Q: The target is a bacterial type II toxin-antitoxin system RelE/ParE family toxin, with this sequence: MQQRPQHLDLAMTYSAYREIEMVPQDAVEHVSQAILALADDPCPEGAVMLEDARGCYYLAVDGWYILYHLSEGMDSLTILGVLDGPEHTVH

The starting binder is a nanobody: EVQLVESGGGLVQPGRSLTLSCAASGFTKSPFGMGWYRQAPGKQRELVAAILLGTPVYADSVKGRFTISRDNAKNSIYLQMNSLRPEDTALYYCAANDFEEPETYWGQGTQVTVSS

Here is the predicted structure of the unmutated complex.
Amino acid sequence: MQQRPQHLDLAMTYSAYREIEMVPQDAVEHVSQAILALADDPCPEGAVMLEDARGCYYLAVDGWYILYHLSEGMDSLTILGVLDGPEHTVH
Amino acid sequence: EVQLVESGGGLVQPGRSLTLSCAASGFTKSPFGMGWYRQAPGKQRELVAAILLGTPVYADSVKGRFTISRDNAKNSIYLQMNSLRPEDTALYYCAANDFEEPETYWGQGTQVTVSS
Repeated sequence: MQQRPQHLDLAMTYSAYREIEMVPQDAVEHVSQAILALADDPCPEGAVMLEDARGCYYLAVDGWYILYHLSEGMDSLTILGVLDGPEHTVH
Repeated sequence: EVQLVESGGGLVQPGRSLTLSCAASGFTKSPFGMGWYRQAPGKQRELVAAILLGTPVYADSVKGRFTISRDNAKNSIYLQMNSLRPEDTALYYCAANDFEEPETYWGQGTQVTVSS
């Protein structure tokens, strides 16, 4: 698809904001960089679409998972969460 | 009403410095992110530098030469641009993102031209 906007409108939920504050200093720059990059490339290599939540994706960065929603028109993106990695998550 | 006002652009020789400023008003809370993007003619707009929740992020092409800073009391950001090169020539936009709505707010842009 070649109709992707040059830069998607970006939003963040308050719960995602609080979760980012918990990211350790050795990962927070890389996680922050990845979040900003999604606005320019919302489906980067490694992004995984969630089957049970339409329009939702996650992207793993340094053991942290960025959960986001991409609008149907692919013109806006909302960061829904930033979660600690799978070795500490049941399943 | 949200407004972003840029200043500091101009014509400079290669190797010189400029400081860009952006003041934000009209937000009910401080935006979670503010930053600088640039667009040269015929190219896509690209991230230059941003502060996301207090964390500075830089494009690889400007690391070590540009420094972003934020004055939260004034809802303002600054971009110190050192060692400017002709390829830094672009229209520089201030951008800000609010928490609740998926909308990126943009300034009108300030031109930076690096030429002999």

A: All structures here are computed models, and the binding outcomes are predicted from them, not measured.

Q: Numbering sequentially along each chain, binder F32 in CDR1 rests against target L10, A11 and M12. What does F to I at position 32 do?

A: It scores below the start, which is kept. The model cannot place this design reliably, but isoleucine may cover that patch less well than a broad ring.

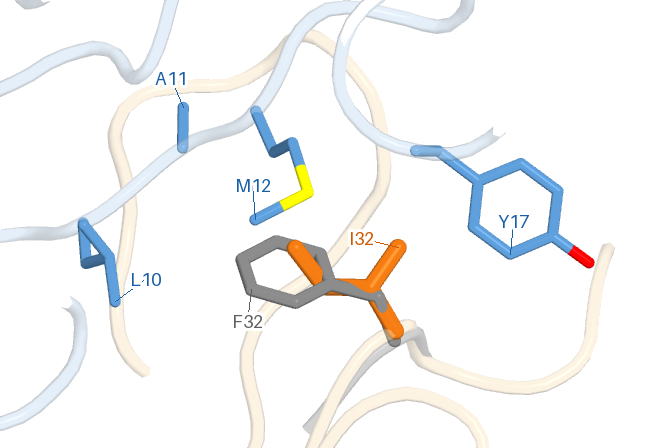
F to I at position 32, with the old side chain gray, the new one orange, and target L10, A11, M12 and Y17 blue. In every panel, a dashed line is a polar contact in that particular model; a bond that most other predictions lack is treated as absent in the text.

Q: In CDR3, binder P102 touches target A11 and S76. How does P to L at position 102 fare?

A: It underperforms in silico, leaving no dependable picture of the complex. Proline restricts the backbone and may help hold the loop in shape.

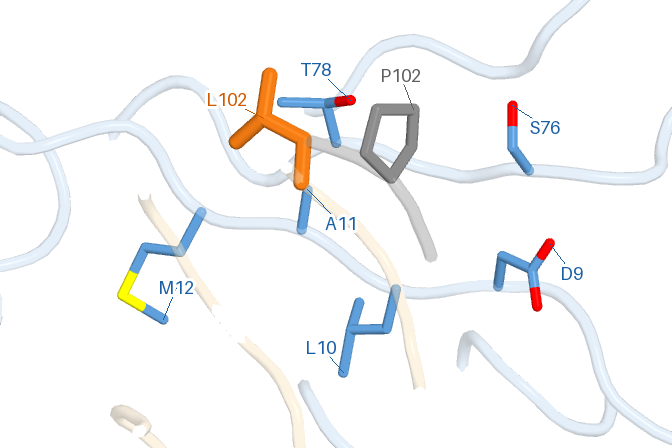
P to L at position 102, overlaid on the earlier pose, with target D9 through M12, S76 and T78.

Q: Binder E100 lies against target Y14. What about E to D at position 100?

A: The prediction is essentially unchanged, so the start stays. D100 forms a backbone-to-backbone hydrogen bond with target M12, suggesting that this shortening of the side chain matters little.

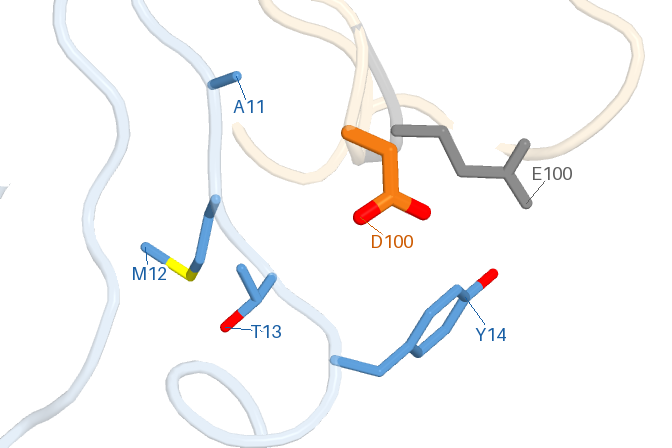
E to D at position 100, beside target A11 through Y14.

Q: Binder L53 in CDR2 contacts target Y17 and I20. Binder T104 touches target H7 and hydrogen-bonds to D9 and L10. What follows from L to D at position 53 with T to S at position 104?

A: The pair comes out behind in the prediction, with its placement uncertain. A charge against a hydrophobic patch could be costly, as could losing threonine's methyl group, but the effects cannot be separated.

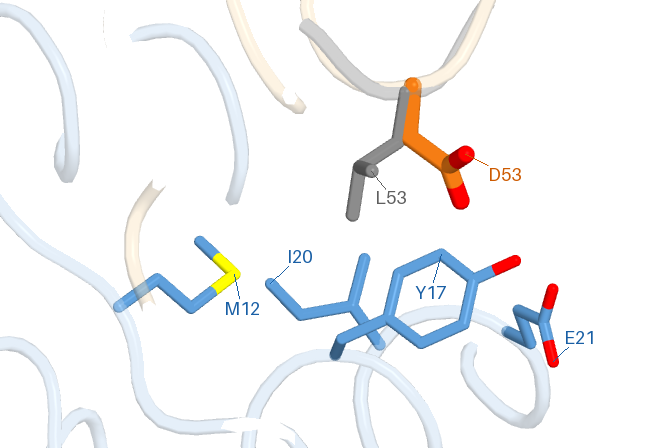
L to D at position 53, overlaid on the earlier pose, with target M12, Y17, I20 and E21.

Q: Binder E103 only grazes target D9 and L10, where T104 makes its hydrogen bonds. What about E to I at position 103 with T to K at position 104?

A: The predicted effect is negative, and no trustworthy contacts emerge. A long lysine may disrupt threonine's bonds, though either substitution could be responsible.

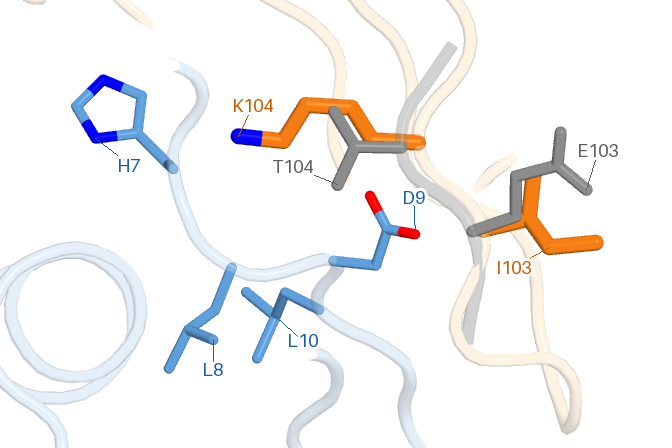
E to I at position 103 and T to K at position 104, near target H7 through L10.

Q: Binder N97 rests on target L10 and hydrogen-bonds to its backbone. How does N to Q at position 97 compare?

A: It is inferior to the start by the score, with no clear bound arrangement. Glutamine keeps the amide, but its extra carbon probably misplaces it for that bond.

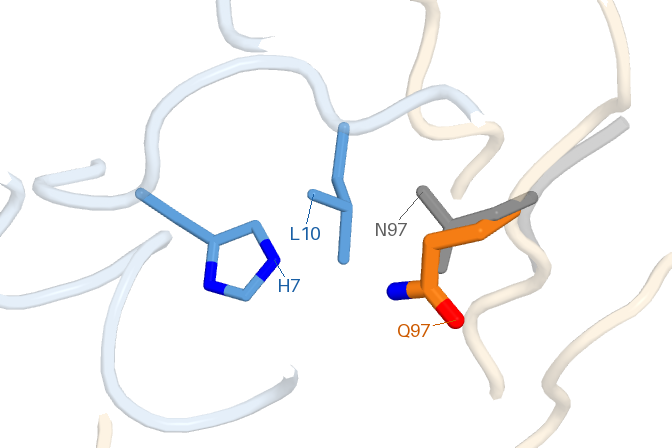
N to Q at position 97, with target H7 and L10.

Q: Binder E101 has only marginal contact with target L10 and A11. What happens with E to D at position 101?

A: This design scores below the start and cannot be positioned with confidence. The charge is unchanged, and such slight contacts do not explain the result.

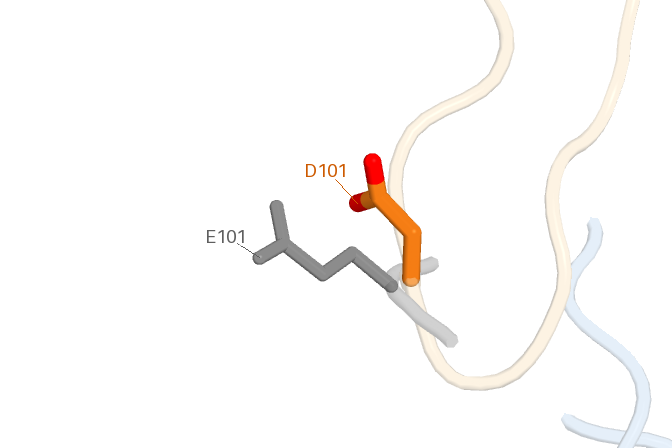
E to D at position 101, with no target residue close enough to draw.

Q: What about N to V at position 97, replacing the asparagine bonded to target L10?

A: It underperforms in silico, and its contacts are uncertain. Valine's side chain cannot hydrogen-bond. Together with glutamine, this suggests that both polarity and reach matter here.

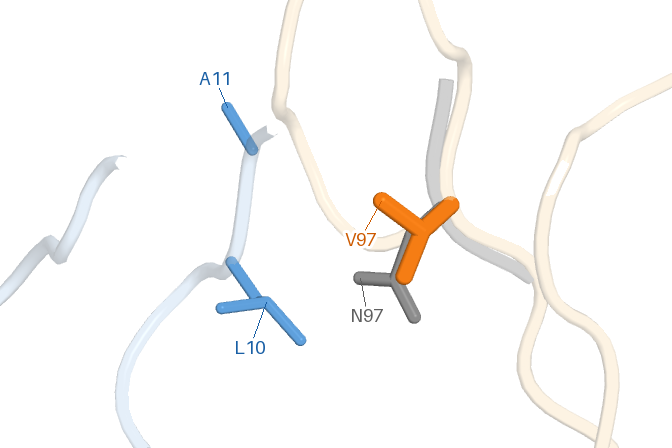
N to V at position 97, overlaid on the earlier pose, with target L10 and A11.

Q: Back at the binder ring covering target L10, A11 and M12, what does F to W at position 32 do?

A: It scores about level with the start, which remains the best design so far. W32 covers the same residues, and binder L52 gains contact with target I20. Another aromatic ring apparently does the same job.

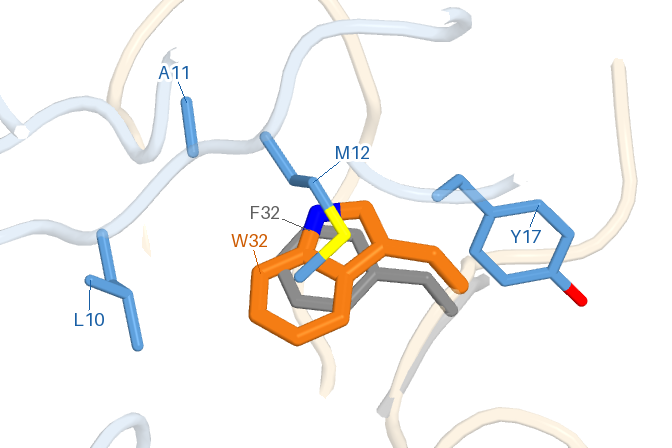
F to W at position 32, beside target L10, A11, M12 and Y17.

Q: Binder E100 meets target Y14, while binder E101 brushes target L10 and A11. What about E to T at position 100 with E to I at position 101?

A: Together they come out behind in the prediction, without a reliable complex. Losing both charges or adding adjacent beta-branched residues might alter the loop, but neither substitution is isolated.

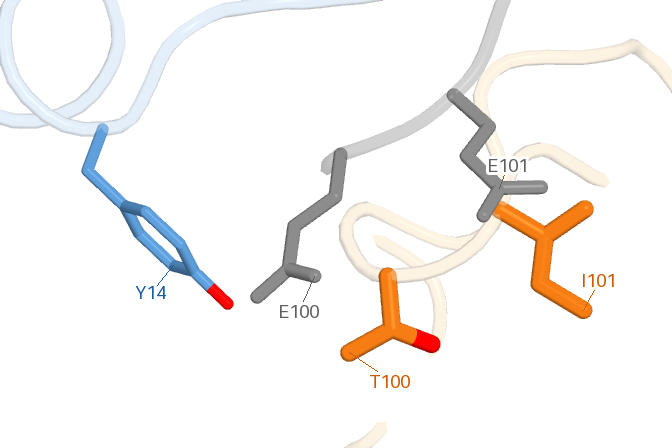
E to T at position 100 and E to I at position 101, overlaid on the earlier pose, with target Y14.

Q: Binder T104 touches target H7, bonds through its own backbone to D9, and bonds to the backbone of L10. How does T to N at position 104 fare alone?

A: The predicted effect is negative, and the binding geometry is unresolved. Asparagine is also polar, so threonine's particular shape and hydroxyl placement probably matter.

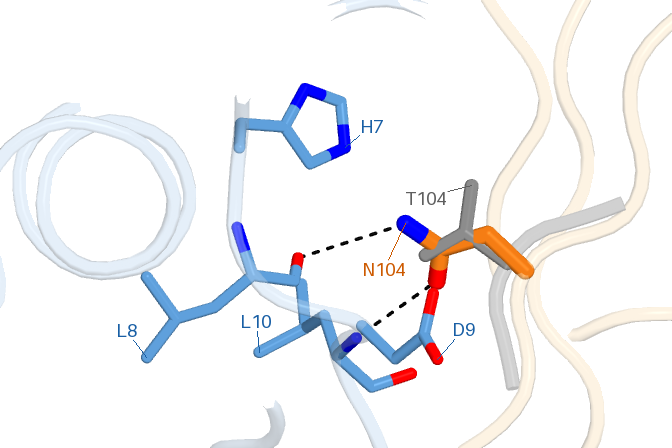
T to N at position 104, alongside target H7 through L10.

Q: And F to V at position 32, where the ring meets target L10, A11 and M12?

A: By the score, valine is inferior. No convincing placement emerges, and the side chain is plausibly too small to span the patch.

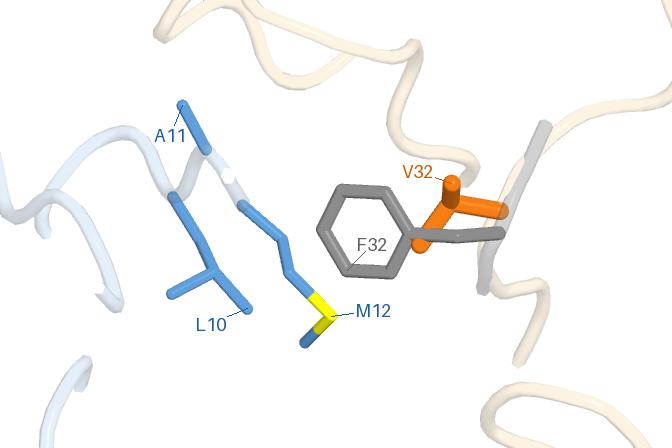
F to V at position 32, with target L10, A11 and M12.

Q: Against that same patch, what does F to L at position 32 give?

A: It scores below the start, again with uncertain contacts. Since isoleucine, valine and leucine all trail while tryptophan holds level, a flat aromatic face seems to matter beyond hydrophobicity alone.

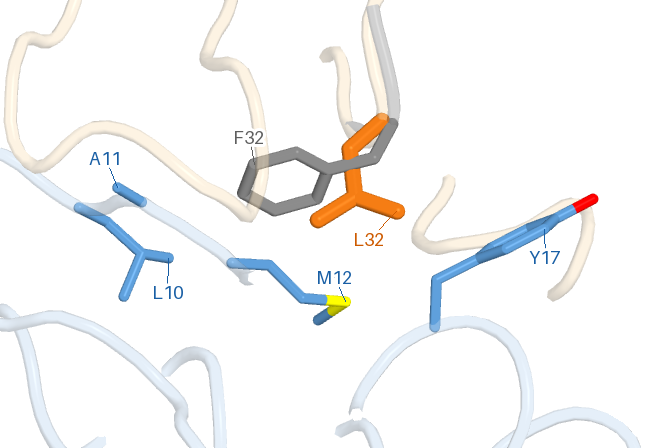
F to L at position 32, overlaid on the earlier pose, with target L10, A11, M12 and Y17.

Q: Binder L53 leans on Y17 and I20 in a target helix. What about L to V at position 53?

A: It outperforms the start in silico by a wide margin and becomes the best design so far. V53 keeps those contacts and adds target M12, while binder F32 now reaches target Y17. The shorter hydrophobic side chain may let the surfaces settle closer together.

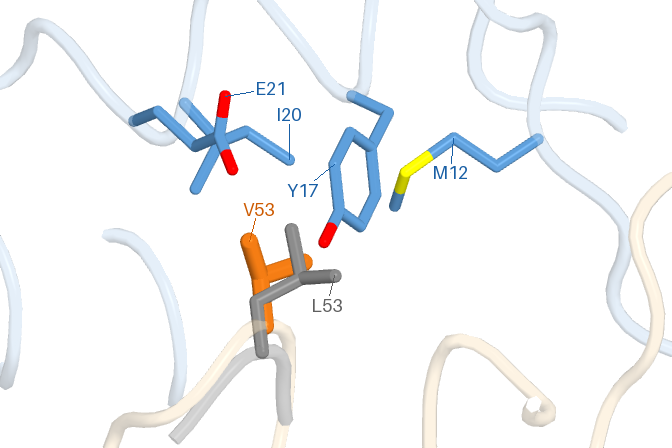
L to V at position 53, among target M12, Y17, I20 and E21.

Q: With V53 in place, binder E103 still skims target D9 and L10. What does E to K at position 103 do?

A: It comes out ahead in the prediction and is carried forward with V53. K103 touches the same residues just as lightly, so contacts do not explain the gain. A positive charge may be more welcome near the target's acidic D9.

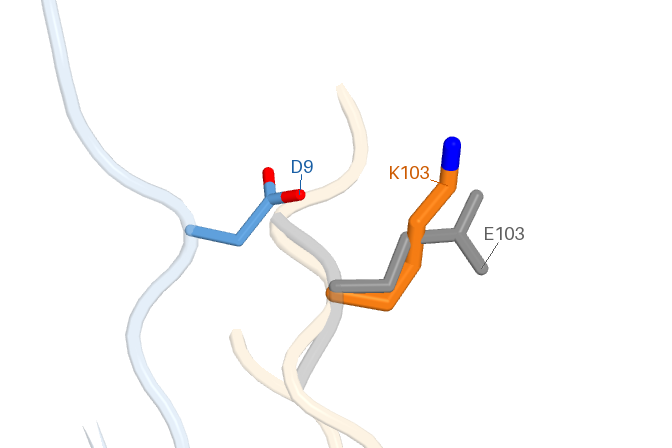
E to K at position 103, near target D9.

Q: In this design, binder V53 contacts target M12, Y17, I20 and E21. How does V to I at position 53 compare?

A: It scores below the best design so far, so valine stays. I53 keeps target M12, Y17 and I20 but loses E21. As with leucine, the extra bulk may hinder a close fit.

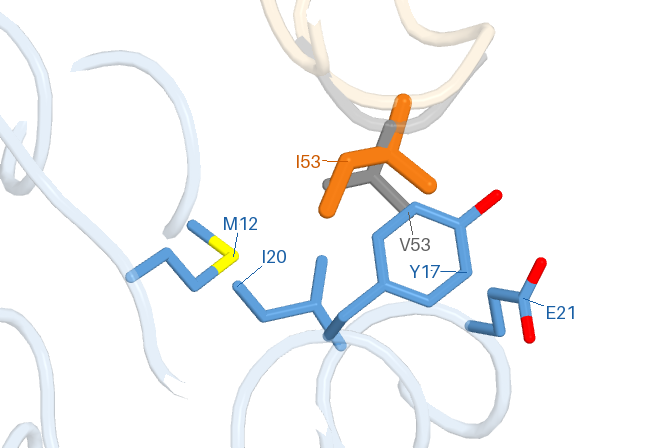
V to I at position 53, with target M12, Y17, I20 and E21.

Q: Binder L52 sits against S32, I35 and L36 on a target helix. What about N in its place, L to N at position 52?

A: The predicted effect is strongly negative, and leucine is retained. The model finds no dependable arrangement. A polar amide is probably a poor partner for the target's hydrophobic I35 and L36.

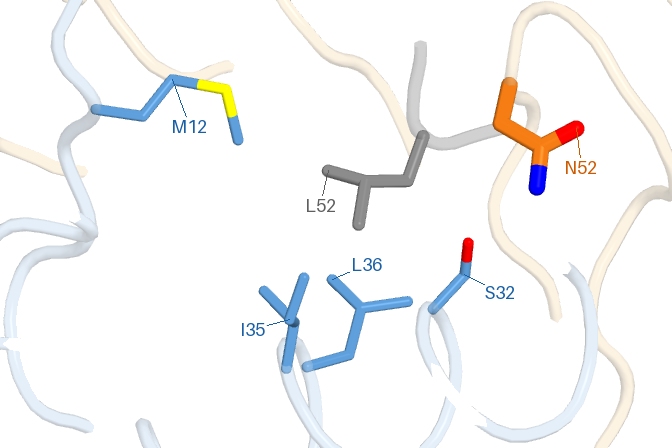
L to N at position 52, overlaid on the earlier pose, with target M12, S32, I35 and L36.

Q: Binder G33 in CDR1 has no consistent target contact. Binder E100 now touches target T13 and hydrogen-bonds with the backbones of M12 and Y14. What comes of G to N at position 33 with E to G at position 100?

A: The pair is superior by the score, and both are kept. N33 just grazes target L36, and G100 merely brushes target A11. Elsewhere, binder N97 regains its hydrogen bond to the target L10 backbone, and binder T104 its contact with target H7. Glycine's flexibility might help CDR3 settle, but neither substitution can take the credit alone.

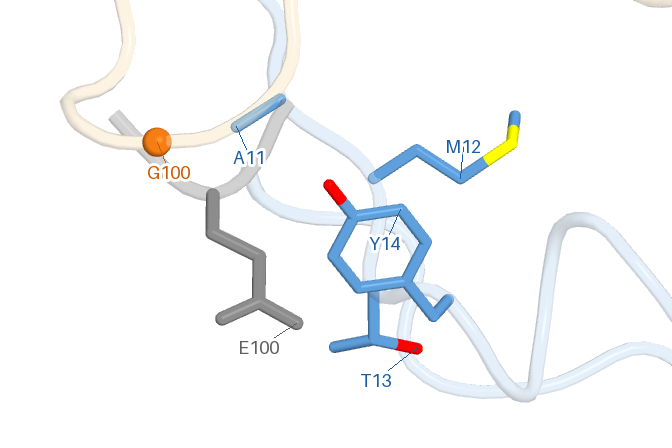
E to G at position 100, beside target A11 through Y14.

Q: Which design is best overall?

A: The one carrying N33, V53, G100 and K103 scores far above the start and has a confidently predicted interface: EVQLVESGGGLVQPGRSLTLSCAASGFTKSPFNMGWYRQAPGKQRELVAAILVGTPVYADSVKGRFTISRDNAKNSIYLQMNSLRPEDTALYYCAANDFGEPKTYWGQGTQVTVSS

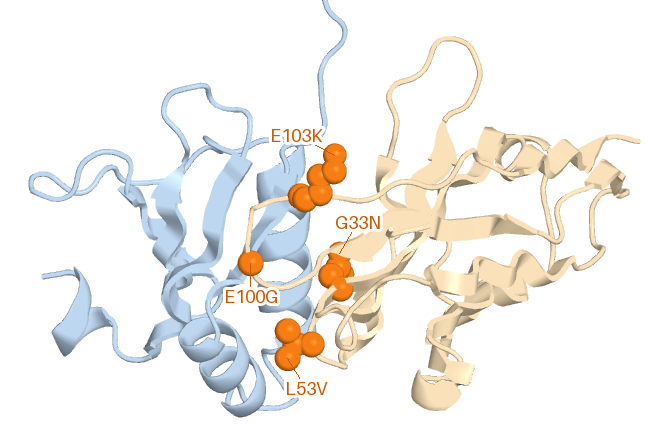
The whole final complex, with the target pale blue, the binder pale orange, and side chains that differ from the start as orange spheres.

Q: What does this target want from a binder?

A: The predictions favor closely fitted hydrophobic side chains: an aromatic at binder position 32 over target L10, A11, M12 and Y17, leucine at 52 against target I35 and L36, and compact valine at 53 against target M12, Y17 and I20. Along the target's D9 to A11 strand, they favor binder N97 and T104 for hydrogen bonds, proline at 102, and lysine over glutamate at 103. Binder N33 and G100 are supported only as a pair.

Other modelled contacts are untested by substitution. Binder Y37 and W106 meet target H7, binder F99 meets target Y14 and Y17, and binder L47, T55 and V57 line the target's V28 to L36 stretch, where binder K63 forms a salt bridge with target E29.

The predictions disfavor aliphatic residues at binder position 32, a polar amide at 52, extra bulk or possibly charge at 53, aspartate at 101, leucine at 102, and changes to the hydrogen-bonding geometry at 97 and 104.